Student: The target is a retrotransposon gag domain-containing protein from Chromera velia CCMP2878.

Target sequence: MKYGNKTVQKYTDDFIEKTMQIEDITEANLLHDYLRGLPTDIRLAVKRWGVTGLEAVMTVADEEDQLIRGKRTNGDGHVA

Starting antibody Fv, heavy chain (HC) and light chain (LC), each numbered sequentially: VH: QVQLVQSGAEVKKPGSSVKVSCKASGYTSTGQMINWVRQAPGQGLEWMGRILLNYGITDYNGKFKGRVTITADKSTSTAYMELSSLRSEDTAVYYCARTDEEIFVIVYWGQGTLVTVSS VL: DIVMTQTPLSLPVTPGEPASISCRSSKSLLDDDGDTYLYWYLQKPGQSPQLLIYQASNRASGVPDRFSGSGSGTDFTLKISRVEAEDVGVYYCAQGLDGQLTFGGGTKVEIK

Predicted complex (target, then binder):
């Protein structure tokens, strides 16, 4: 995991904040960097849907993270 | 068992619009992706676009940019495709098709809706 | 835009004999994870299309093992080891790279 227990939503917020300052970066390069910073299981889940465009990918990544975290916790609460 | 049921055939005049519905029946899980594919008489298949029902995210074939609008009502598991500014070459059978969630490939197809554009 | 080229356009066959359909894409359909975005569909007369093969070589559920797909990169083949009367129809290859779909022009298979 790139940021340990960090959620995809937090990763996305950090990514947007850091990349807002960059001029002349293409959406293709932003998308590539965003995907490579995701946990592998989330990235592959996003890939399976075949979505394109940075905003759509961020939306699906967040929803997939929520689904996967629901499976991991399975009603037992959060792991520290 | 997944079934996709489309609205009935339509005859339209040039310059008008058509809206085709596609209702998924049977038990479905989250994460549905509905595609629209058309087939002109005697021709091959042409992808028009798609919607991820649960996310509301759409993606379109650039050939149709500005004329196609795909929407959905998640509460009824129904997708809609609207094609505006109709021309005679838009005469075709319009299919909706659903991606299977295990392999993420189009597997389930509606019966097709014939749209005829004539003066 | 990715162009999908199928050959032959028409394929008359004798029942019990093999058949082979070729599909070529203008761009490699292989991604960085090793997945290949090539699919085969059959449209029987008067019916909606049905999936036969996904990711170049995987048979869809319920598809008989006489159907096989092969190839990688830009060149792909669908084979039917022993054609049956129920196999008639138009076969389409399709690419799904980057979530966009492009179909080949189709190959009409019919019993001679």
């Amino acid at each position: 995991m790139k940021y340990g227990n960090k959620t995809v939503q937090k990763y996305t917020d950090d990514f947007i904040e850091k990349t807002m300052q960059i001029e002349d970066i293409t959406e293709a390069n932003l998308l590539h960097d965003y995907l490579r910073g995701l946990p592998t299981d989330i990235r592959l889940a996003v890939k399976r849907w075949g979505v394109t465009g940075l905003e759509a990918v961020m939306t699906v990544a967040d929803e997939e993270d929520q689904l996967i975290r629901g499976k991991r916790t399975n009603g037992d609460g959060h792991v520290a | 068992q997944v079934q996709l049921v489309q609205s009935g055939a339509e005859v339209k005049k040039p310059g008008s619009s058509v809206k085709v519905s596609c209702k998924a029946s049977g038990y479905t899980s989250t994460g549905q992706m509905i595609n629209w594919v058309r087939q002109a008489p005697g021709q091959g298949l042409e992808w028009m676009g798609r919607i991820l029902l649960n996310y509301g995210i759409t993606d379109y074939n650039g050939k149709f940019k500005g004329r196609v609008t795909i929407t959905a009502d998640k509460s009824t598991s129904t997708a809609y495709m609207e094609l505006s500014s109709l021309r005679s070459e838009d005469t075709a059978v319009y299919y909706c098709a659903r991606t299977d969630e295990e392999i993420f490939v189009i597997v389930y197809w509606g019966q097709g809706t014939l749209v005829t554009v004539s003066s | 835009d990715i162009v999908m080229t199928q050959t032959p356009l028409s394929l008359p066959v004798t029942p019990g004999e093999p058949a082979s359909i070729s599909c070529r894409s203008s761009k490699s359909l292989l991604d960085d994870d090793g997945d290949t975005y090539l699919y085969w569909y059959l449209q029987k007369p008067g019916q909606s299309p049905q999936l036969l093969i996904y990711q170049a070589s995987n048979r869809a559920s319920g598809v008989p093992d006489r159907f096989s797909g092969s190839g990688s990169g830009t060149d792909f083949t669908l084979k039917i080891s022993r054609v049956e009367a129920e196999d008639v129809g138009v076969y389409y290859c399709a690419q799904g790279l980057d979530g966009q779909l492009t179909f080949g022009g189709g190959t009409k298979v019919e019993i001679k």

Tutor: Every structure and binding effect discussed here is computed, and none is measured.

Student: What happens with HC L53I and HC I103T?

Tutor: This candidate is a better predicted binder and becomes the best design so far. The positions lie in CDR-H2 and CDR-H3, and neither holds a steady contact with the target before or after. HC I57 even loses its packing against target T59, as does LC D33 against target K47, so the contacts don't explain the gain.

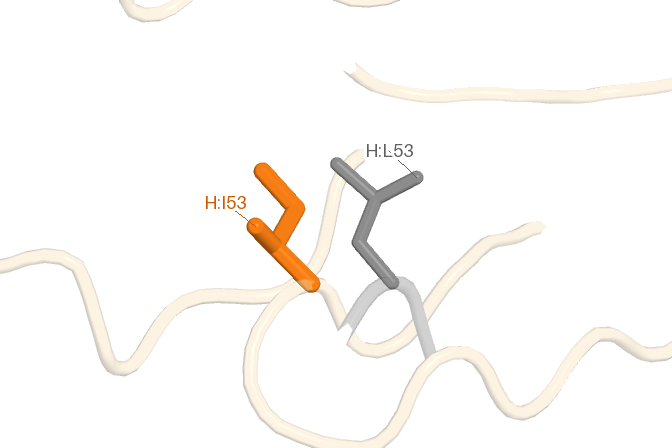
HC L53I, with no target residue near enough to draw; close-ups show old side chains in gray, new ones in orange and target residues in blue. Only one of the repeated predictions is pictured each time, with dashes for its possible hydrogen bonds; the text counts only contacts that most of the models share.

Student: Building on that, what about HC G31M and LC D32E?

Tutor: The result is a far better predicted binder, and both replacements carry forward. In CDR-H1, glycine only grazes target W49, whereas methionine lies against W49, V60 and E63. In CDR-L1, the longer glutamate turns faint contacts into a hydrogen bond with target H32 and a salt bridge with target R36. The pose also shifts, trading some CDR-H2 contacts and letting HC T30 and HC Y55 hydrogen-bond to target E63. Filling a greasy patch and pairing charges could both help.

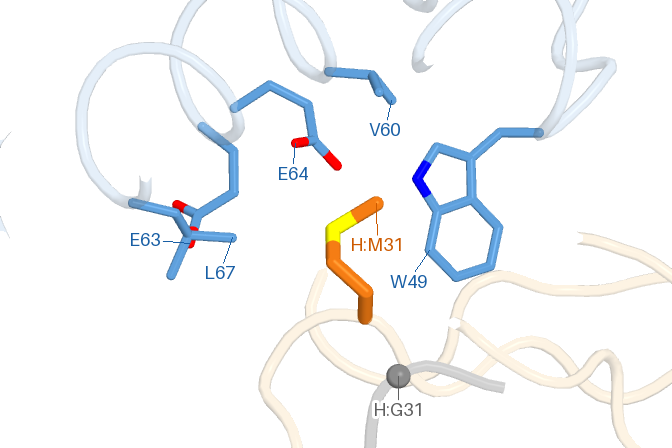
HC G31M beside target W49, V60, E63, E64 and L67.

Student: And HC Y55F, LC E32D and LC L101I?

Tutor: They give a better predicted binder, now the best design so far. In CDR-H2, phenylalanine gives up tyrosine's hydrogen bond to target E63 but still rests against T59 and E63, suggesting the hydroxyl is dispensable. The restored LC D32 loses target H32 but forms salt bridges with R36 and K47. LC position 101, in CDR-L3, makes no lasting target contact either way. No single replacement can take the credit.

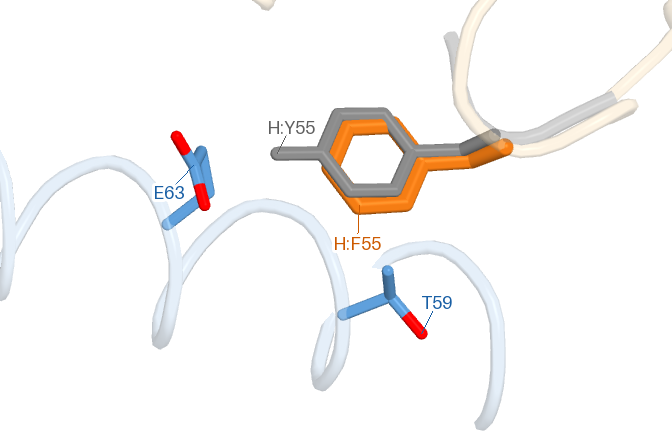
HC Y55F beside target T59 and E63.

Student: How do HC E101P and HC F104Y fare?

Tutor: Predicted binding is about the same, so the best design so far stays. Both sit in CDR-H3. Proline meets target W49 as glutamate does, and tyrosine covers target A45, R48 and W49 as phenylalanine does. The added hydroxyl seems tolerated, and the charge at HC 101 seems unnecessary.

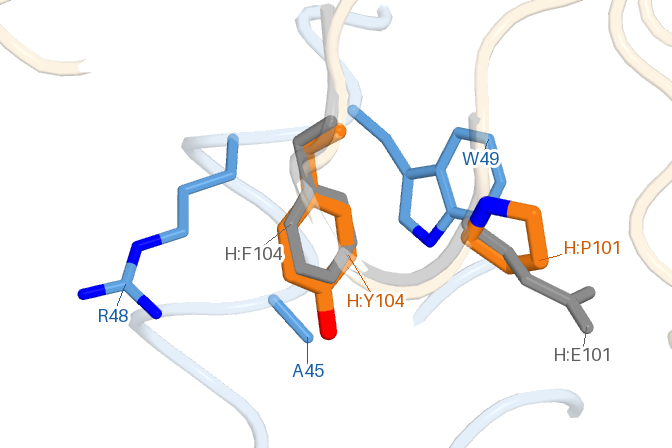
HC F104Y and HC E101P beside target A45, R48 and W49.

Student: What about HC M33L with LC Y37E?

Tutor: That is a far poorer predicted binder, and the complex cannot be modelled reliably. In the best design so far, HC M33 leans on target W49 and LC Y37 skims target K47 and R48. Branched leucine may fit badly, or the loss of tyrosine may unsettle CDR-L1, but there are no trustworthy new contacts to check.

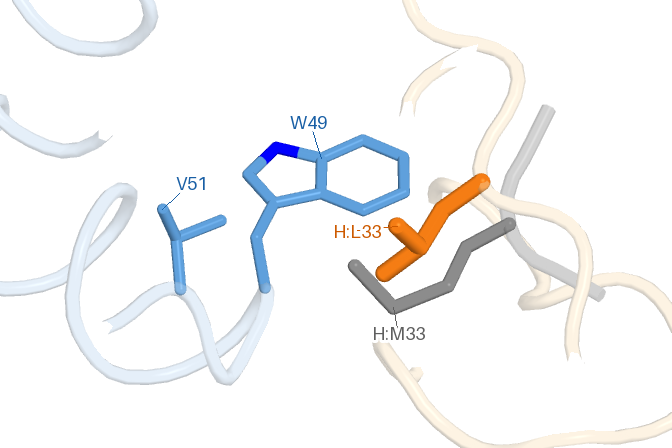
HC M33L beside target W49 and V51.

Student: What do HC I57F and HC D59Y do?

Tutor: They make an equally good predicted binder, or nearly so, and are not kept. Phenylalanine retains isoleucine's contacts with target A56 and T59 and adds E55. Tyrosine swaps aspartate's hydrogen bond to target T52 for packing. This part of CDR-H2 apparently has room for rings without profiting from them.

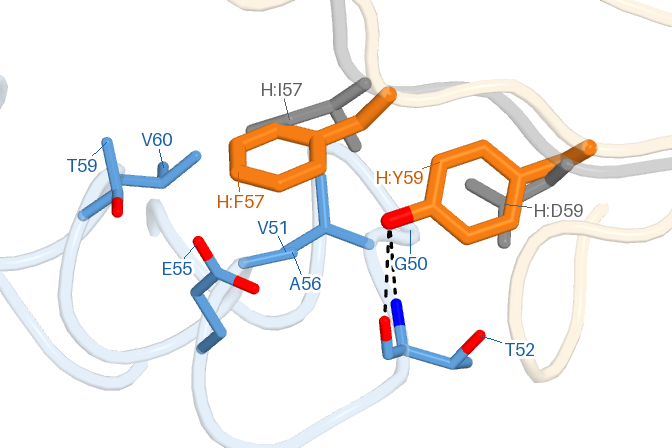
HC I57F and HC D59Y beside target G50, V51, T52, E55, A56, T59 and V60.

Student: And HC F55A, HC D59G and HC F104S?

Tutor: This candidate is a far poorer predicted binder. Alanine hardly reaches target T59 and leaves E63, glycine loses the bond to target T52, and serine keeps target R48 but not A45 or W49. HC T30 also loses its bond to target E63. Removing both rings probably leaves too little surface buried.

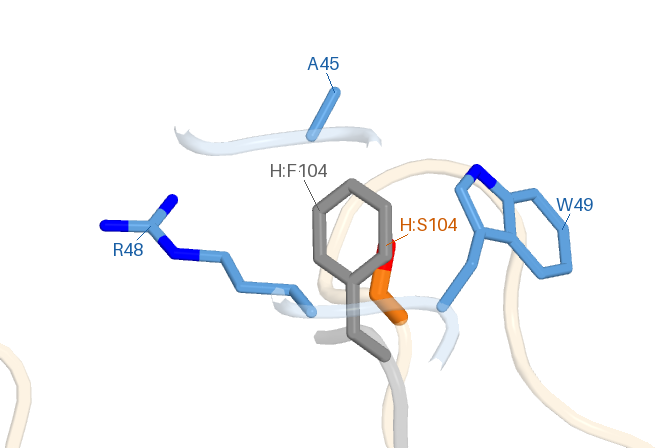
HC F104S beside target A45, R48 and W49.

Student: How about HC F104I and LC D33N?

Tutor: The pair yields a poorer predicted binder. Isoleucine touches the same target residues as phenylalanine. Neutral asparagine, however, replaces aspartate's salt bridges to target R36, R43 and K47 with a hydrogen bond to R43, and LC D31 and LC D32 let go of K47. Lost charge pairing is a likely cause, though isoleucine may contribute.

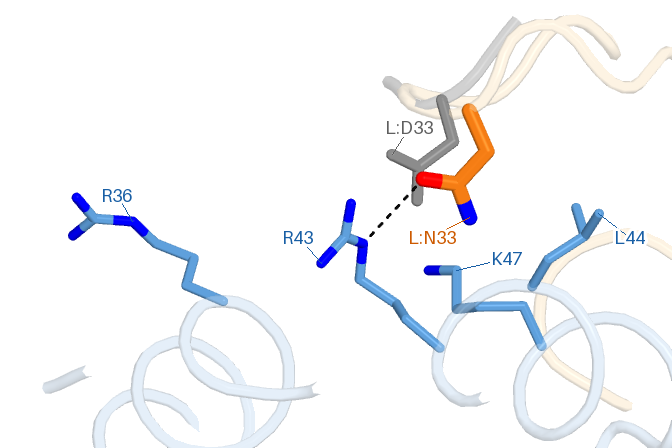
LC D33N beside target R36, R43, L44 and K47.

Student: What comes of HC F55L and LC D35E?

Tutor: A far poorer predicted binder. Leucine contacts target T59 and V60 instead of T59 and E63, while HC M31 slips from target V60 toward L67 and HC D59 loses target T52. Glutamate preserves the salt bridge with target R48. The ring may help seat the heavy chain, but these modest changes don't fully explain so large a drop.

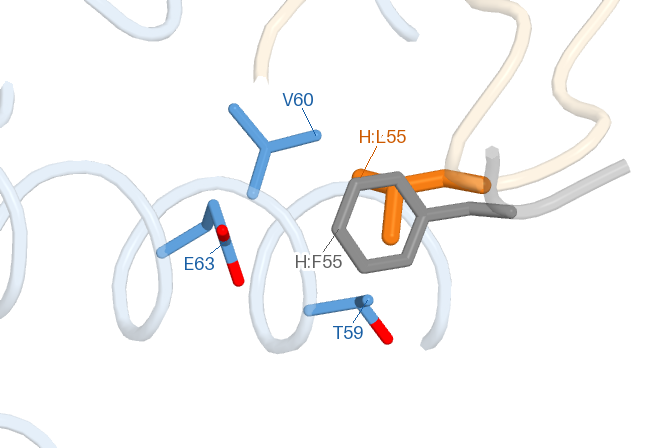
HC F55L beside target T59, V60 and E63.

Student: And HC T99F, HC F104Q and LC D98N?

Tutor: Together they make a far poorer predicted binder. In CDR-H3, the new phenylalanine adds target R48 to threonine's contact with W49, but glutamine holds only R48, losing A45 and W49. LC position 98 remains at the fringe of target G50 and T52, and LC D33 loses its packing against target R43 and L44. A ring at HC 99 apparently cannot stand in for one at HC 104.

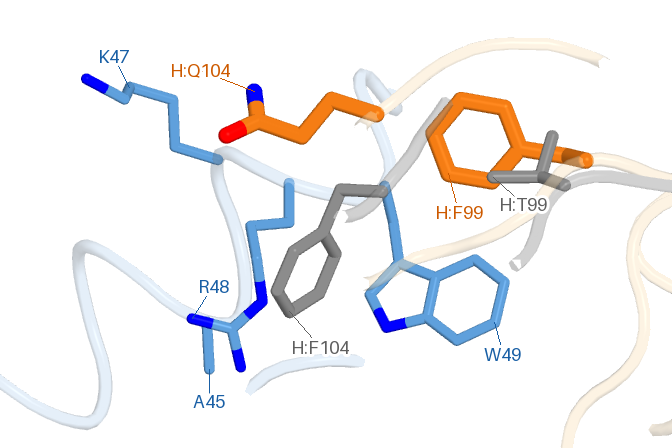
HC F104Q and HC T99F beside target A45, K47, R48 and W49.

Student: What about HC F55E, HC I57T and LC Y37E?

Tutor: This is a far poorer predicted binder, with no dependable placement on the target. Glutamate at HC 55 would put a negative charge near target E63, and threonine would offer less hydrophobic surface to target A56 and T59. LC Y37E is shared with the earlier unresolved complex, which makes it suspect without proving it responsible.

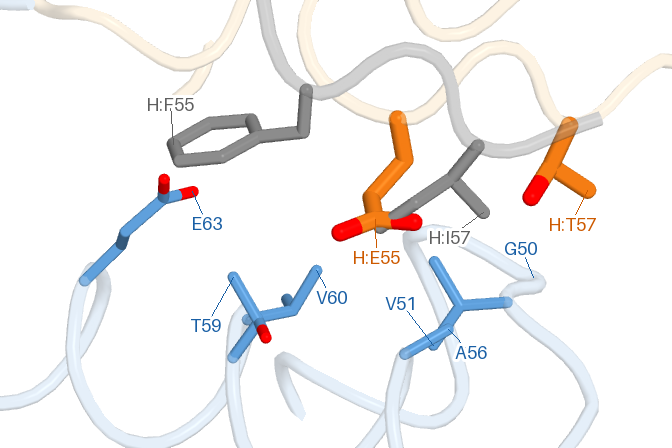
HC F55E and HC I57T beside target G50, V51, A56, T59, V60 and E63.

Student: How do LC D33I and LC D98Q turn out?

Tutor: The candidate is a poorer predicted binder. Isoleucine sits against target L44 and K47 but cannot form aspartate's salt bridges, and LC D31 loses its bridge to K47. LC position 98 stays peripheral. Hydrophobic contact seems a weak substitute for charge in this basic patch.

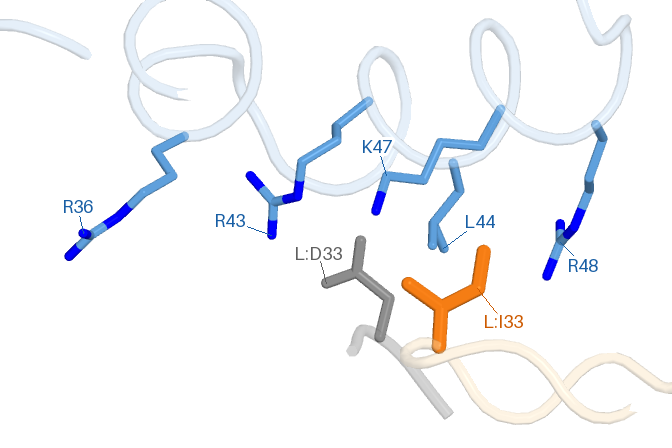
LC D33I beside target R36, R43, L44, K47 and R48.

Student: And HC F104L, LC D33Y and LC Y37L?

Tutor: They produce a far poorer predicted binder. HC L104 keeps target R48 and W49 but misses A45. LC Y33 lies against target L44 and K47 without salt bridges, and LC L37 loses tyrosine's light touch on K47 and R48. HC M31 also leaves target V60, and HC T99 leaves W49, so both chains appear to loosen.

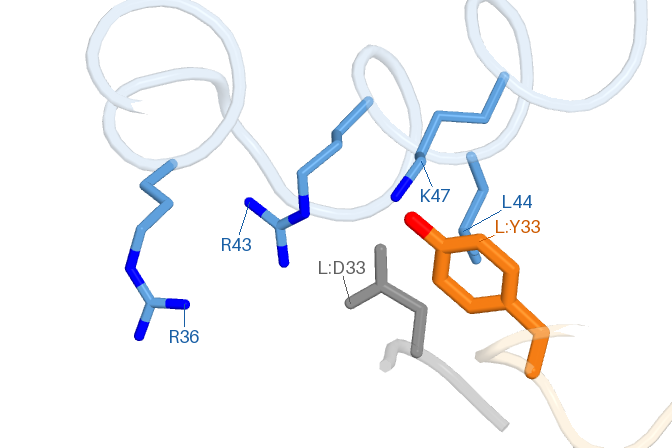
LC D33Y beside target R36, R43, L44 and K47.

Student: What happens with HC R50H and HC D59N?

Tutor: This one is neither a clearly better nor a clearly poorer predicted binder, and it is not adopted. Arginine's hydrogen bond to the target G50 backbone and aspartate's to target T52 both fade to glancing contacts. These bonds seem to contribute little, perhaps because water can satisfy the same groups.

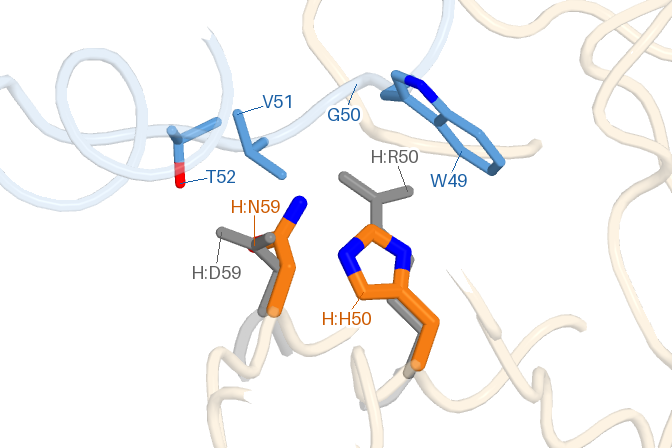
HC D59N and HC R50H beside target W49, G50, V51 and T52.

Student: What about HC F55S with LC D33Q?

Tutor: That gives a poorer predicted binder. Serine only brushes target T59 and E63, and glutamine touches target L44 and K47 without charge pairing. HC T30 and HC D59 lose their hydrogen bonds. A new salt bridge from HC E101 to target K71 evidently does not compensate.

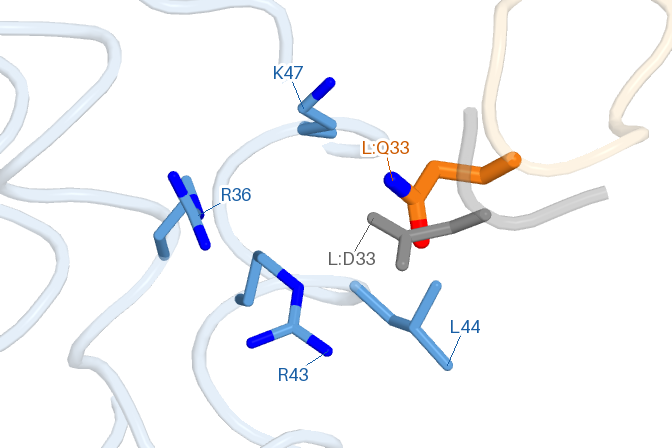
LC D33Q beside target R36, R43, L44 and K47.

Student: And HC L52Y with HC F55R?

Tutor: The outcome is a poorer predicted binder. Where leucine just skirts target V60, tyrosine contacts W49, V60 and E63 and hydrogen-bonds to E63. Arginine keeps target T59 and forms a salt bridge with E63. Yet HC T30 loses E63 and HC M31 loses V60, so the new CDR-H2 contacts may displace more useful CDR-H1 ones.

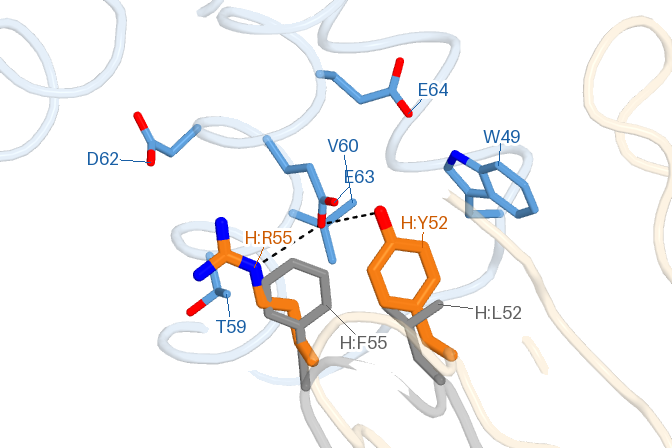
HC F55R and HC L52Y beside target W49, T59, V60, D62, E63 and E64.

Student: How do LC D31F, LC D32R and LC G99N fare?

Tutor: They make a far poorer predicted binder, whose position on the target is too uncertain to read. The replaced aspartates both pair with target K47, and LC D32 also with R36, so arginine there would plausibly be repelled. Asparagine also adds bulk where glycine approaches target G50.

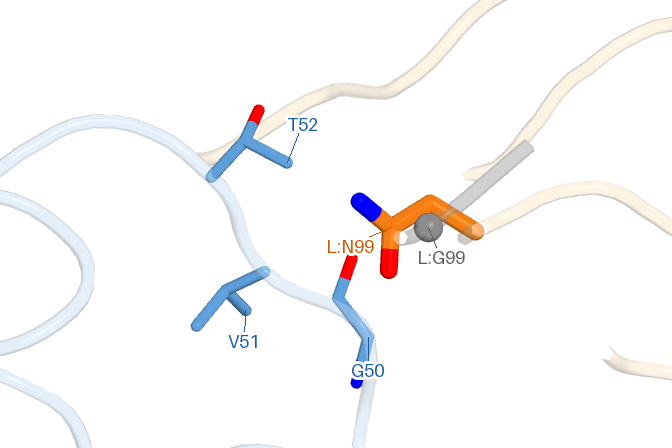
LC G99N beside target G50, V51 and T52.

Student: And LC D31S with LC D32Y?

Tutor: This candidate is a poorer predicted binder. Serine scarcely meets target K47, tyrosine finds no stable partner, and even the unchanged LC D33 loses its salt bridges to target R43 and K47. LC D98 picks up K47, seemingly not enough. The CDR-L1 aspartates appear to work as a group.

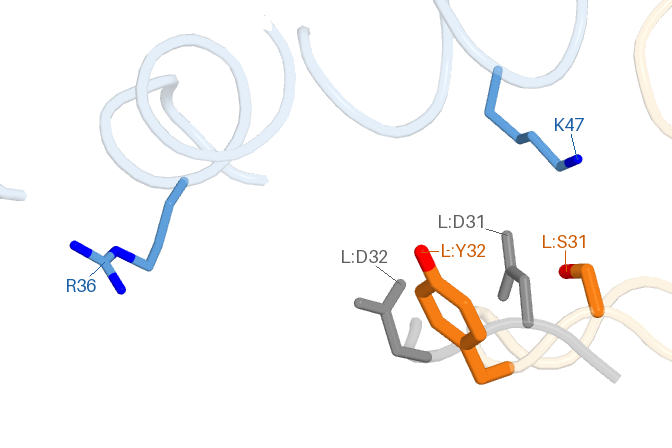
LC D32Y and LC D31S beside target R36 and K47.

Student: Which design comes out best overall?

Tutor: The third candidate, a far better predicted binder than the start, with a confidently modelled interface. It carries HC G31M, HC L53I, HC Y55F, HC I103T and LC L101I, with LC position 32 back at aspartate.

Final sequence: VH: QVQLVQSGAEVKKPGSSVKVSCKASGYTSTMQMINWVRQAPGQGLEWMGRILINFGITDYNGKFKGRVTITADKSTSTAYMELSSLRSEDTAVYYCARTDEETFVIVYWGQGTLVTVSS VL: DIVMTQTPLSLPVTPGEPASISCRSSKSLLDDDGDTYLYWYLQKPGQSPQLLIYQASNRASGVPDRFSGSGSGTDFTLKISRVEAEDVGVYYCAQGLDGQITFGGGTKVEIK

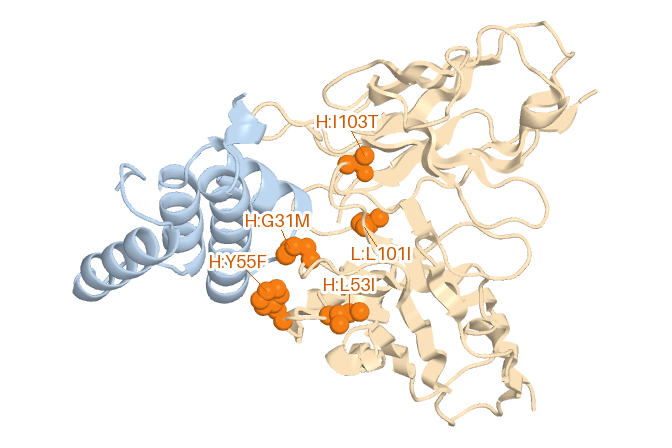
The whole final complex, with the target in pale blue, the binder in pale orange and side chains that differ from the start as orange spheres.

Student: So what does this target want from a binder?

Tutor: The predictions favor hydrophobic cover from the heavy chain and negative charge from the light chain, although replacements come in groups, so individual roles are inferred. Around target W49 and V60, they favor methionines at HC 31 and HC 33. They favor phenylalanine or tyrosine at HC 104, over target A45, R48 and W49, and an aromatic ring, phenylalanine in the best design, at HC 55 against target T59 and E63. Aspartates at LC 31, 32, 33 and 35 suit the basic patch of target R36, R43, K47 and R48. HC positions 50, 57, 59 and 101 tolerate some change.

The predictions argue against trading the rings at HC 55 and HC 104 for nonaromatic side chains, neutralizing or reversing the CDR-L1 charges, replacing LC Y37, or adding contacts that crowd out existing ones.